The target is a response regulator from Pseudomonas, possibly just one domain of it.

Target sequence: MRSLKVLVVEHQPARLLQLHQMLNACGVYGVRVAEDPASARRTLERQGPVDVVVFGSQATSALMFLDALAASGETAGVIIQGRSECPETTAAVRRARQAGLWVLGVLPWGQAVCPLHQMLCRFKVHVAEPLIA

Starting minibinder sequence: MSKKERIRRLKKSEKKAVRDVKKSAEKIEEASDEGSADSERKIAKYRVEYDEDANKLKAILAELS

This is the structural model for those sequences.
Amino acid sequence: MRSLKVLVVEHQPARLLQLHQMLNACGVYGVRVAEDPASARRTLERQGPVDVVVFGSQATSALMFLDALAASGETAGVIIQGRSECPETTAAVRRARQAGLWVLGVLPWGQAVCPLHQMLCRFKVHVAEPLIA
Amino acid sequence: MSKKERIRRLKKSEKKAVRDVKKSAEKIEEASDEGSADSERKIAKYRVEYDEDANKLKAILAELS
Repeated sequence: MRSLKVLVVEHQPARLLQLHQMLNACGVYGVRVAEDPASARRTLERQGPVDVVVFGSQATSALMFLDALAASGETAGVIIQGRSECPETTAAVRRARQAGLWVLGVLPWGQAVCPLHQMLCRFKVHVAEPLIA
Repeated sequence: MSKKERIRRLKKSEKKAVRDVKKSAEKIEEASDEGSADSERKIAKYRVEYDEDANKLKAILAELS
């Protein structure tokens, strides 16, 4: 978990803090934050690629952002915040998969740390971590 | 001071507090990237700074609500 780089895209400061604290509780300390997709793209350009992006399915231009992430090759996986029944969430999951991004899961807002930890563990195992850290 | 002026000052303070949280988060990431025995000690130190910065931001957000 310590070597993972995660970018959180969230415009609401309270939600951003909660997500950052949840990631730290999972042992992820490589956390970058952005308020919106434009800032997220600038962060990726300035600070380099990340392993996982967490963002809300209802974010402005969410589908265009997913296309840009896939085209850049700077991100391997995504975690989508939203309700699994919501059309915006379903559309984001489908688009990310079509673009070649790995959807680790859907994280409802206000969820506990355990679901987030499980998604990140699936990512870590998949990228062929030879030793369990 | 008027309500509008207080809100404007609080929003300015919020913007600074967000920058401070980003800076302490960057320190945590840099410490984690070192991968040394000392990195755990630095992570713990910078998490304290992050918690302080986060609490300041939470207080500002509470006043703005």

All structures and outcomes here come from a structural model, so they are plausible predictions that no experiment has checked.

## Candidate 1

Q: Binder E29, on helix 1, forms salt bridges with target K5 and R32 and rests against G30, while binder D51, on helix 2, has no steady partner. What does E29->G/D51->N do?

A: It brings a predicted gain and becomes the working design. The glycine only grazes target Y29, G30 and V31, but binder A25 now meets target H20, and binder S32 meets target Y29. Helix 1 may sit closer, though neither substitution can be credited alone. The asparagine makes no steady contact.

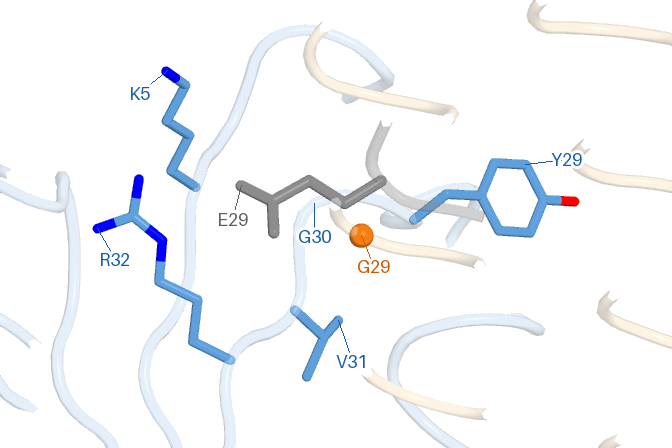
Binder E29->G, with the old side chain gray, the new one orange, and target K5, Y29, G30, V31 and R32 blue. Only one of the repeated predictions is pictured each time, with dashes for its possible hydrogen bonds; the text goes by what most predictions agree on, which may be fewer bonds.

## Candidate 2

Q: Binder G29 hardly reaches the target, whereas Y50 lies against target L17, H20 and Q21 and hydrogen-bonds to H20. How does G29->E/Y50->F fare?

A: The predicted gain is large, and this becomes the working design, keeping N51. The glutamate recovers both salt bridges, the phenylalanine covers target H20 and Q21, and binder N51, A54 and K58 all engage Q21. Binder V18 and K22 lose contacts. Removing the hydroxyl may let helix 2 settle around target Q21, though the restored charge may also help.

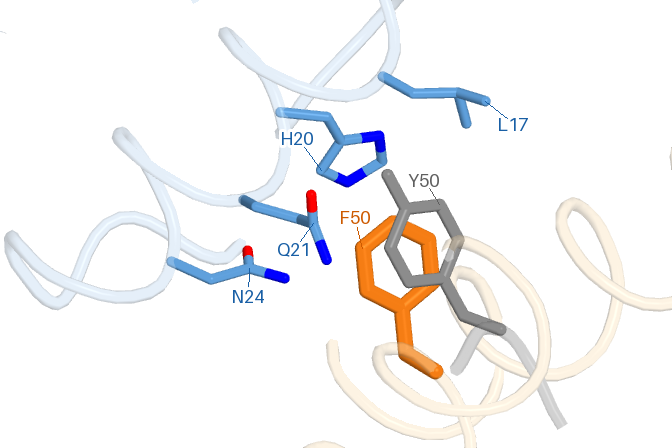
Binder Y50->F beside target L17, H20, Q21 and N24.

## Candidate 3

Q: Binder S32 and S39 both hydrogen-bond to target R2, and the former also touches target Y29. What follows from S32->E/S39->G?

A: The candidate is expected to be a weaker binder. The glutamate bonds to target S3 instead, the glycine has no steady partner, and binder E29 slips off target G30. Releasing R2 from both serines at once is a plausible cause.

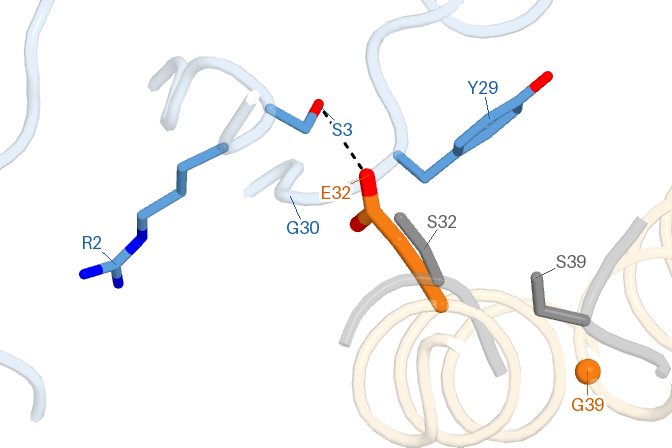
Binder S32->E/S39->G with target R2, S3, Y29 and G30.

## Candidate 4

Q: On helix 2, binder N55 brushes target Q21 and binder L57 leans on target L17. What about N55->E/L57->P?

A: A large loss is predicted. Neither new residue holds a contact, and binder S32, A54 and K58 lose packing, while E14 and V18 gain some around target P13. Proline lacks the backbone hydrogen a helix needs, so it probably distorts this stretch.

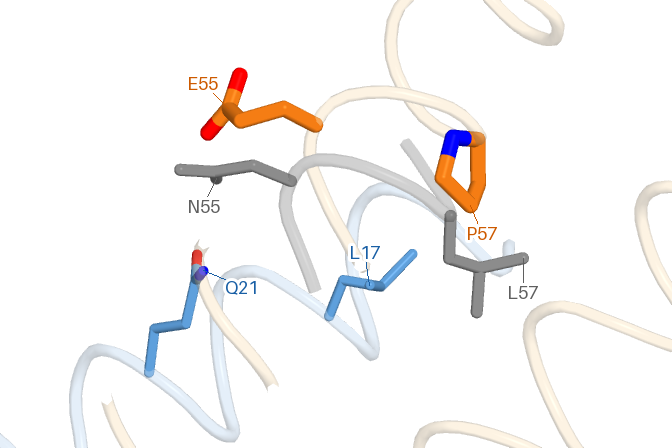
Binder N55->E/L57->P near target L17 and Q21.

## Candidate 5

Q: Binder S32 contacts target R2 and Y29, and binder F50 covers target H20 and Q21. Where does S32->E/F50->Y lead?

A: It is predicted to be severely damaging, and the binder can no longer be placed reliably. The loss exceeds that of candidate 3, which shares the glutamate, hinting that the tyrosine hydroxyl adds a cost.

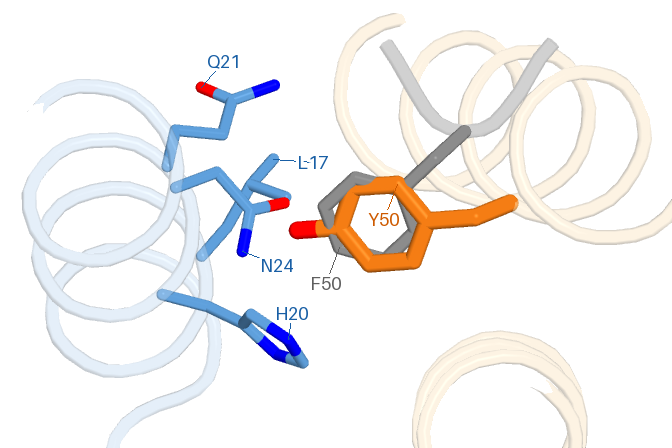
Binder F50->Y among target L17, H20, Q21 and N24.

## Candidate 6

Q: Suppose the same serine, by target R2 and Y29, shrinks instead, while the ring on target H20 and Q21 again gains a hydroxyl. What does S32->A/F50->Y give?

A: This too is a large predicted loss, with no dependable binding position. The shared tyrosine is suspect, but both candidates also remove the serine hydroxyl, so the causes remain entangled.

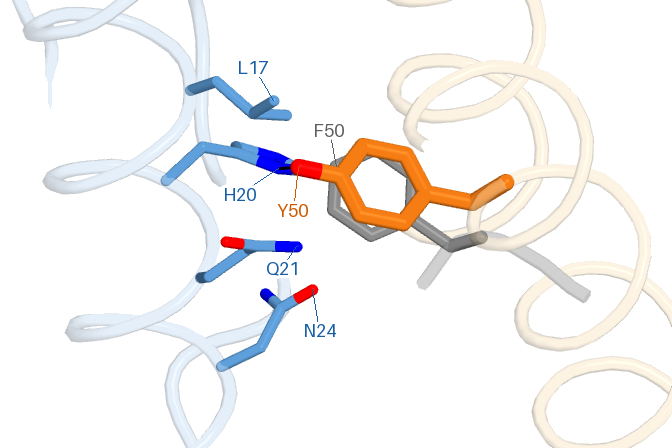
Target L17, H20, Q21 and N24 around binder F50->Y.

## Candidate 7

Q: Binder I43 sits against target Y29, and binder L57 against target L17. How does I43->Q/L57->Y compare with the working design?

A: It is expected to be a much weaker binder. The modelled complex is too uncertain to read contacts from. Both substitutions put polar groups where aliphatic side chains meet the target, which may spoil the packing at either site.

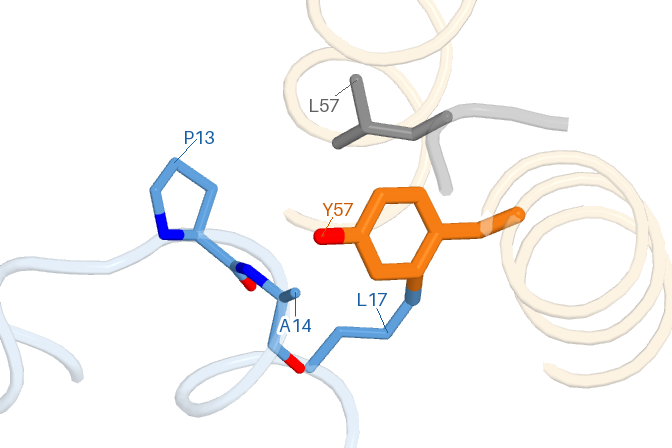
Binder L57->Y with target P13, A14 and L17.

## Candidate 8

Q: Binder S39 hydrogen-bonds to target R2, and at the other end of helix 2, L61 covers target P13 and A14. What happens with S39->P/L61->D?

A: The predicted loss is large. The proline only skims R2 and the aspartate only skims P13, while binder R47 and A54 shift to target N24 and L17, respectively. A short, charged side chain probably suits the nonpolar patch poorly, though the proline may contribute.

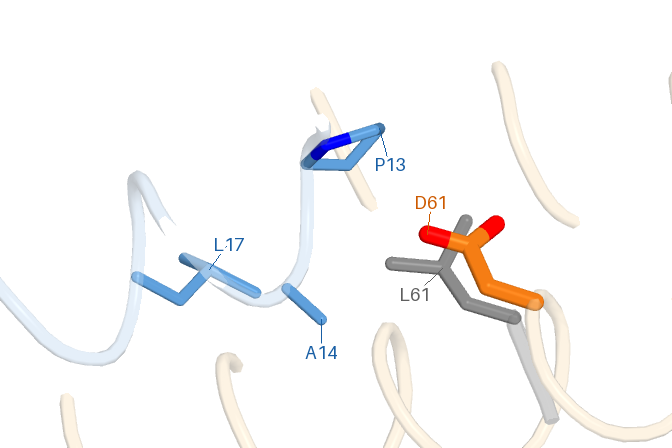
Binder L61->D near target P13, A14 and L17.

## Candidate 9

Q: Binder D33 forms a salt bridge with target K5, and binder S39 bonds to target R2. What is the effect of D33->E/S39->G?

A: The pair is predicted to be tolerated, with little change, and the working design stays as it is. The glutamate scarcely touches K5 and the glycine releases R2. Neither original contact seems essential, which points to binder S32 as the likelier source of candidate 3's loss.

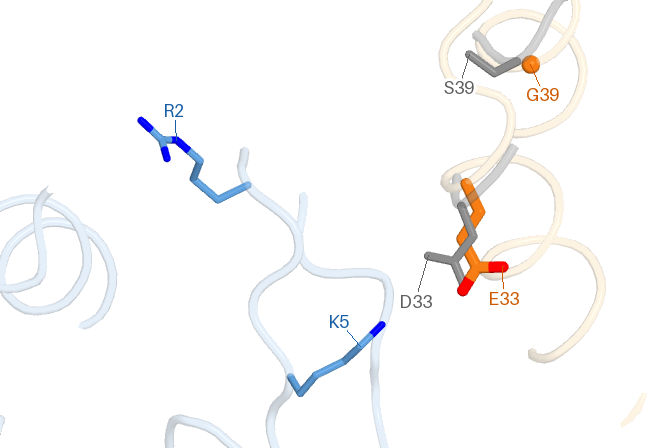
Binder D33->E/S39->G alongside target R2 and K5.

## Candidate 10

Q: Binder F50 rests on target H20 and Q21, and binder L61 on target P13 and A14. What comes of F50->D/L61->T?

A: A much weaker binder is expected. The aspartate hydrogen-bonds to H20, but the threonine hardly reaches A14. Binder N51, A54 and K58 lose contacts as E14 and V18 gain others. A new hydrogen bond apparently cannot replace the surface buried by two large hydrophobic side chains.

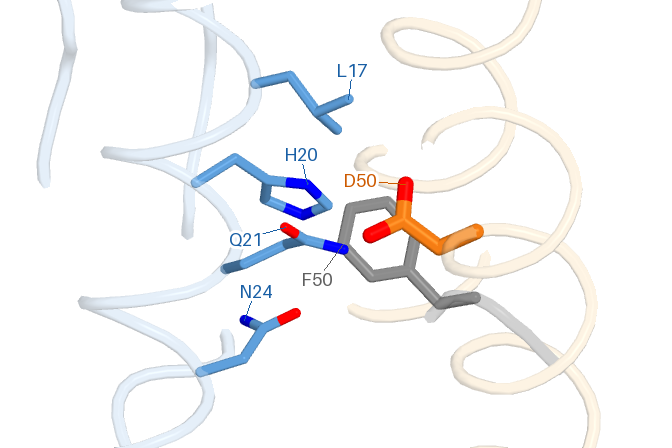
Binder F50->D facing target L17, H20, Q21 and N24.

## Candidate 11

Q: Binder D33 pairs with target K5, and binder N51 hydrogen-bonds to target Q21. What if both become aromatic, as in D33->W/N51->Y?

A: The change is predicted to be highly damaging. No trustworthy arrangement of the two proteins emerges. The rings may be too bulky for sites held by small polar residues, though either could be responsible.

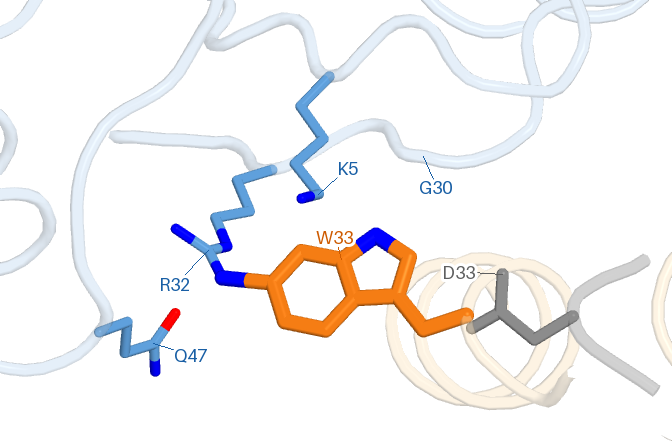
Binder D33->W with target K5, G30, R32 and Q47.

## Candidate 12

Q: Binder S39 bonds to target R2, while binder A54 nestles against target Q21. How does S39->E/A54->M turn out?

A: It gives a large predicted loss and leaves the binder's placement uncertain. Since candidate 9 manages without the serine, crowding by methionine is a reasonable guess, but the added charge cannot be excluded.

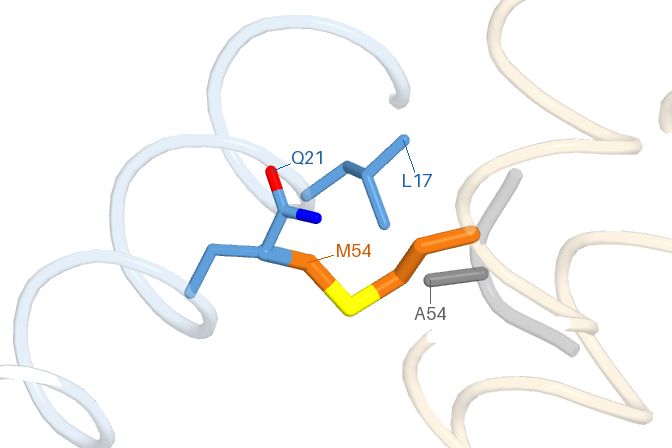
Binder A54->M beside target L17 and Q21.

## Candidate 13

Q: Binder E29 forms salt bridges with target K5 and R32, and binder D33 also pairs with K5. What does E29->I/D33->A do?

A: It is predicted to be very damaging. The isoleucine just brushes target Y29 and V31, and the alanine has no lasting contact. Candidates 1 and 9 each keep an acid here, so removing both may leave the target's positive patch without a needed partner.

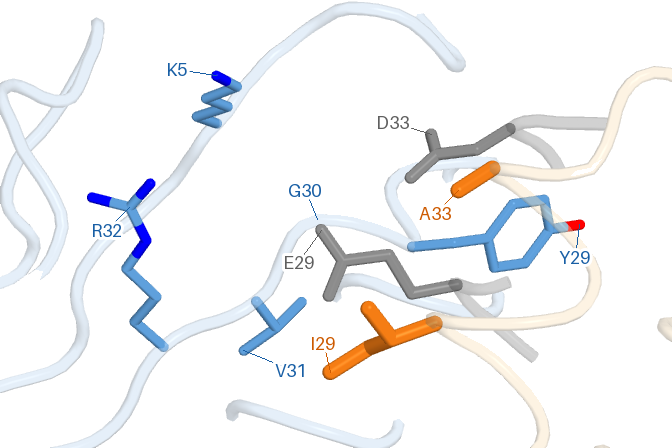
Binder E29->I/D33->A with target K5, Y29, G30, V31 and R32.

## Candidate 14

Q: Binder A25 lightly touches target H20, and binder R47 lies along target Y29. What results from A25->I/R47->K?

A: Predicted binding is about unchanged, and the substitutions are not carried forward. The isoleucine reaches target H20, V31 and V33, and the lysine stays on Y29. Packing grows at target P13 and L17, but binder S32 leaves target Y29, and binder N51 and A54 leave target Q21. These shifts may cancel out.

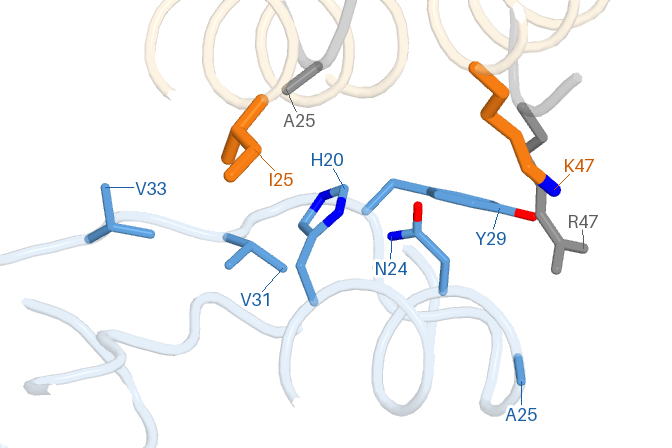
Binder A25->I/R47->K near target H20, N24, Y29, V31 and V33.

## Candidate 15

Q: Binder E29 pairs with target K5 and R32, while binder K58 rests on target L17 and hydrogen-bonds to Q21. How does E29->Y/K58->F fare?

A: It is expected to be a far weaker binder, and its contacts cannot be assigned reliably. The rings can supply neither the salt bridges nor the lysine's hydrogen bond, which may explain the loss.

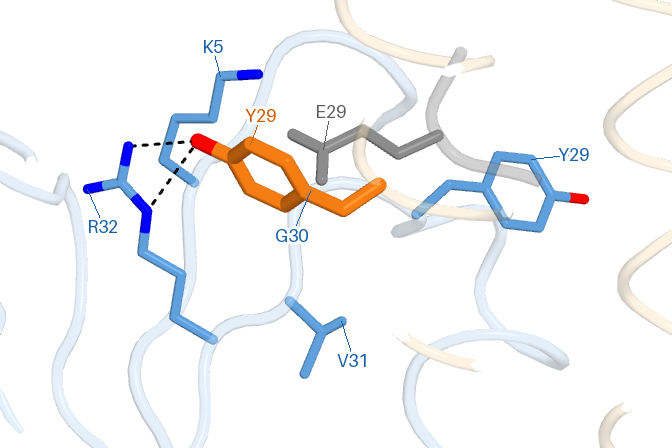
Binder E29->Y among target K5, Y29, G30, V31 and R32.

## Candidate 16

Q: Binder A25 grazes target H20, and one turn along, E29 engages target K5, Y29, G30 and R32. What about A25->Y/E29->H?

A: The outcome is a large predicted loss, with no well-defined complex. Two rings on one face of helix 1 may crowd the interface, and histidine lacks the glutamate's negative charge.

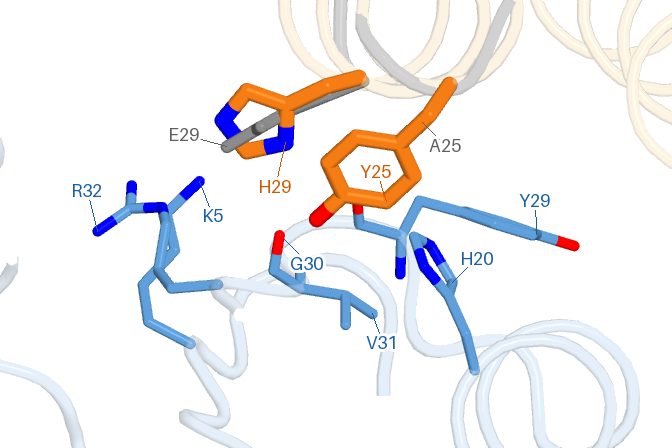
Binder A25->Y/E29->H laid onto the working design's pose, with target K5, H20, Y29, G30, V31 and R32.

## What this target wants

Candidate 2 is the best overall, a large predicted gain over the start. Because binder E29 is restored, its only net substitutions are Y50->F/D51->N.

Final sequence: MSKKERIRRLKKSEKKAVRDVKKSAEKIEEASDEGSADSERKIAKYRVEFNEDANKLKAILAELS

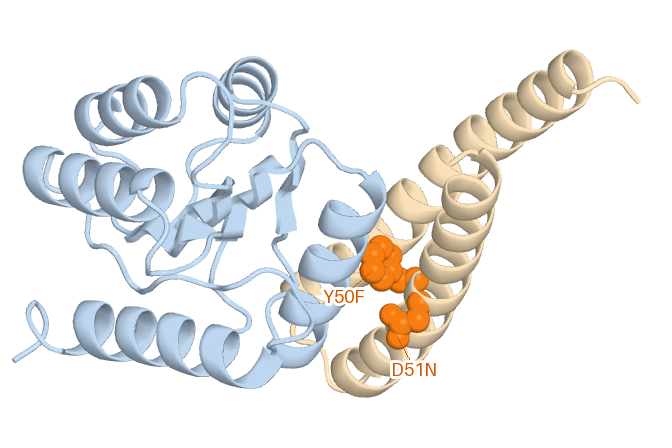
The whole final complex, with the target pale blue, the binder pale orange, and the side chains changed by Y50->F/D51->N as orange spheres.

On binder helix 2, the predictions favor phenylalanine at 50 against target H20 and Q21, a small residue at 54, and hydrogen-bond partners for Q21 at 51 and 58. They favor leucine at 57 for target L17, and at 61 for target P13 and A14.

Across the rest of the interface, they favor negative charge from binder E29 and D33 toward the target's K5 and R32 patch, and serine at 32 for target R2. Binder I28, I43 and R47 supply packing around target Y29. Binder positions 25, 33, 39 and 47 allow some variation: isoleucine, glutamate, glycine and lysine, respectively, appear in tolerated pairs.

The predictions disfavor removing both acids, putting proline within helix 2, making the hydrophobic contacts polar, and adding bulky side chains at binder positions 29, 33, 51 or 54. Because the substitutions come in pairs, each preference for a single position remains an inference.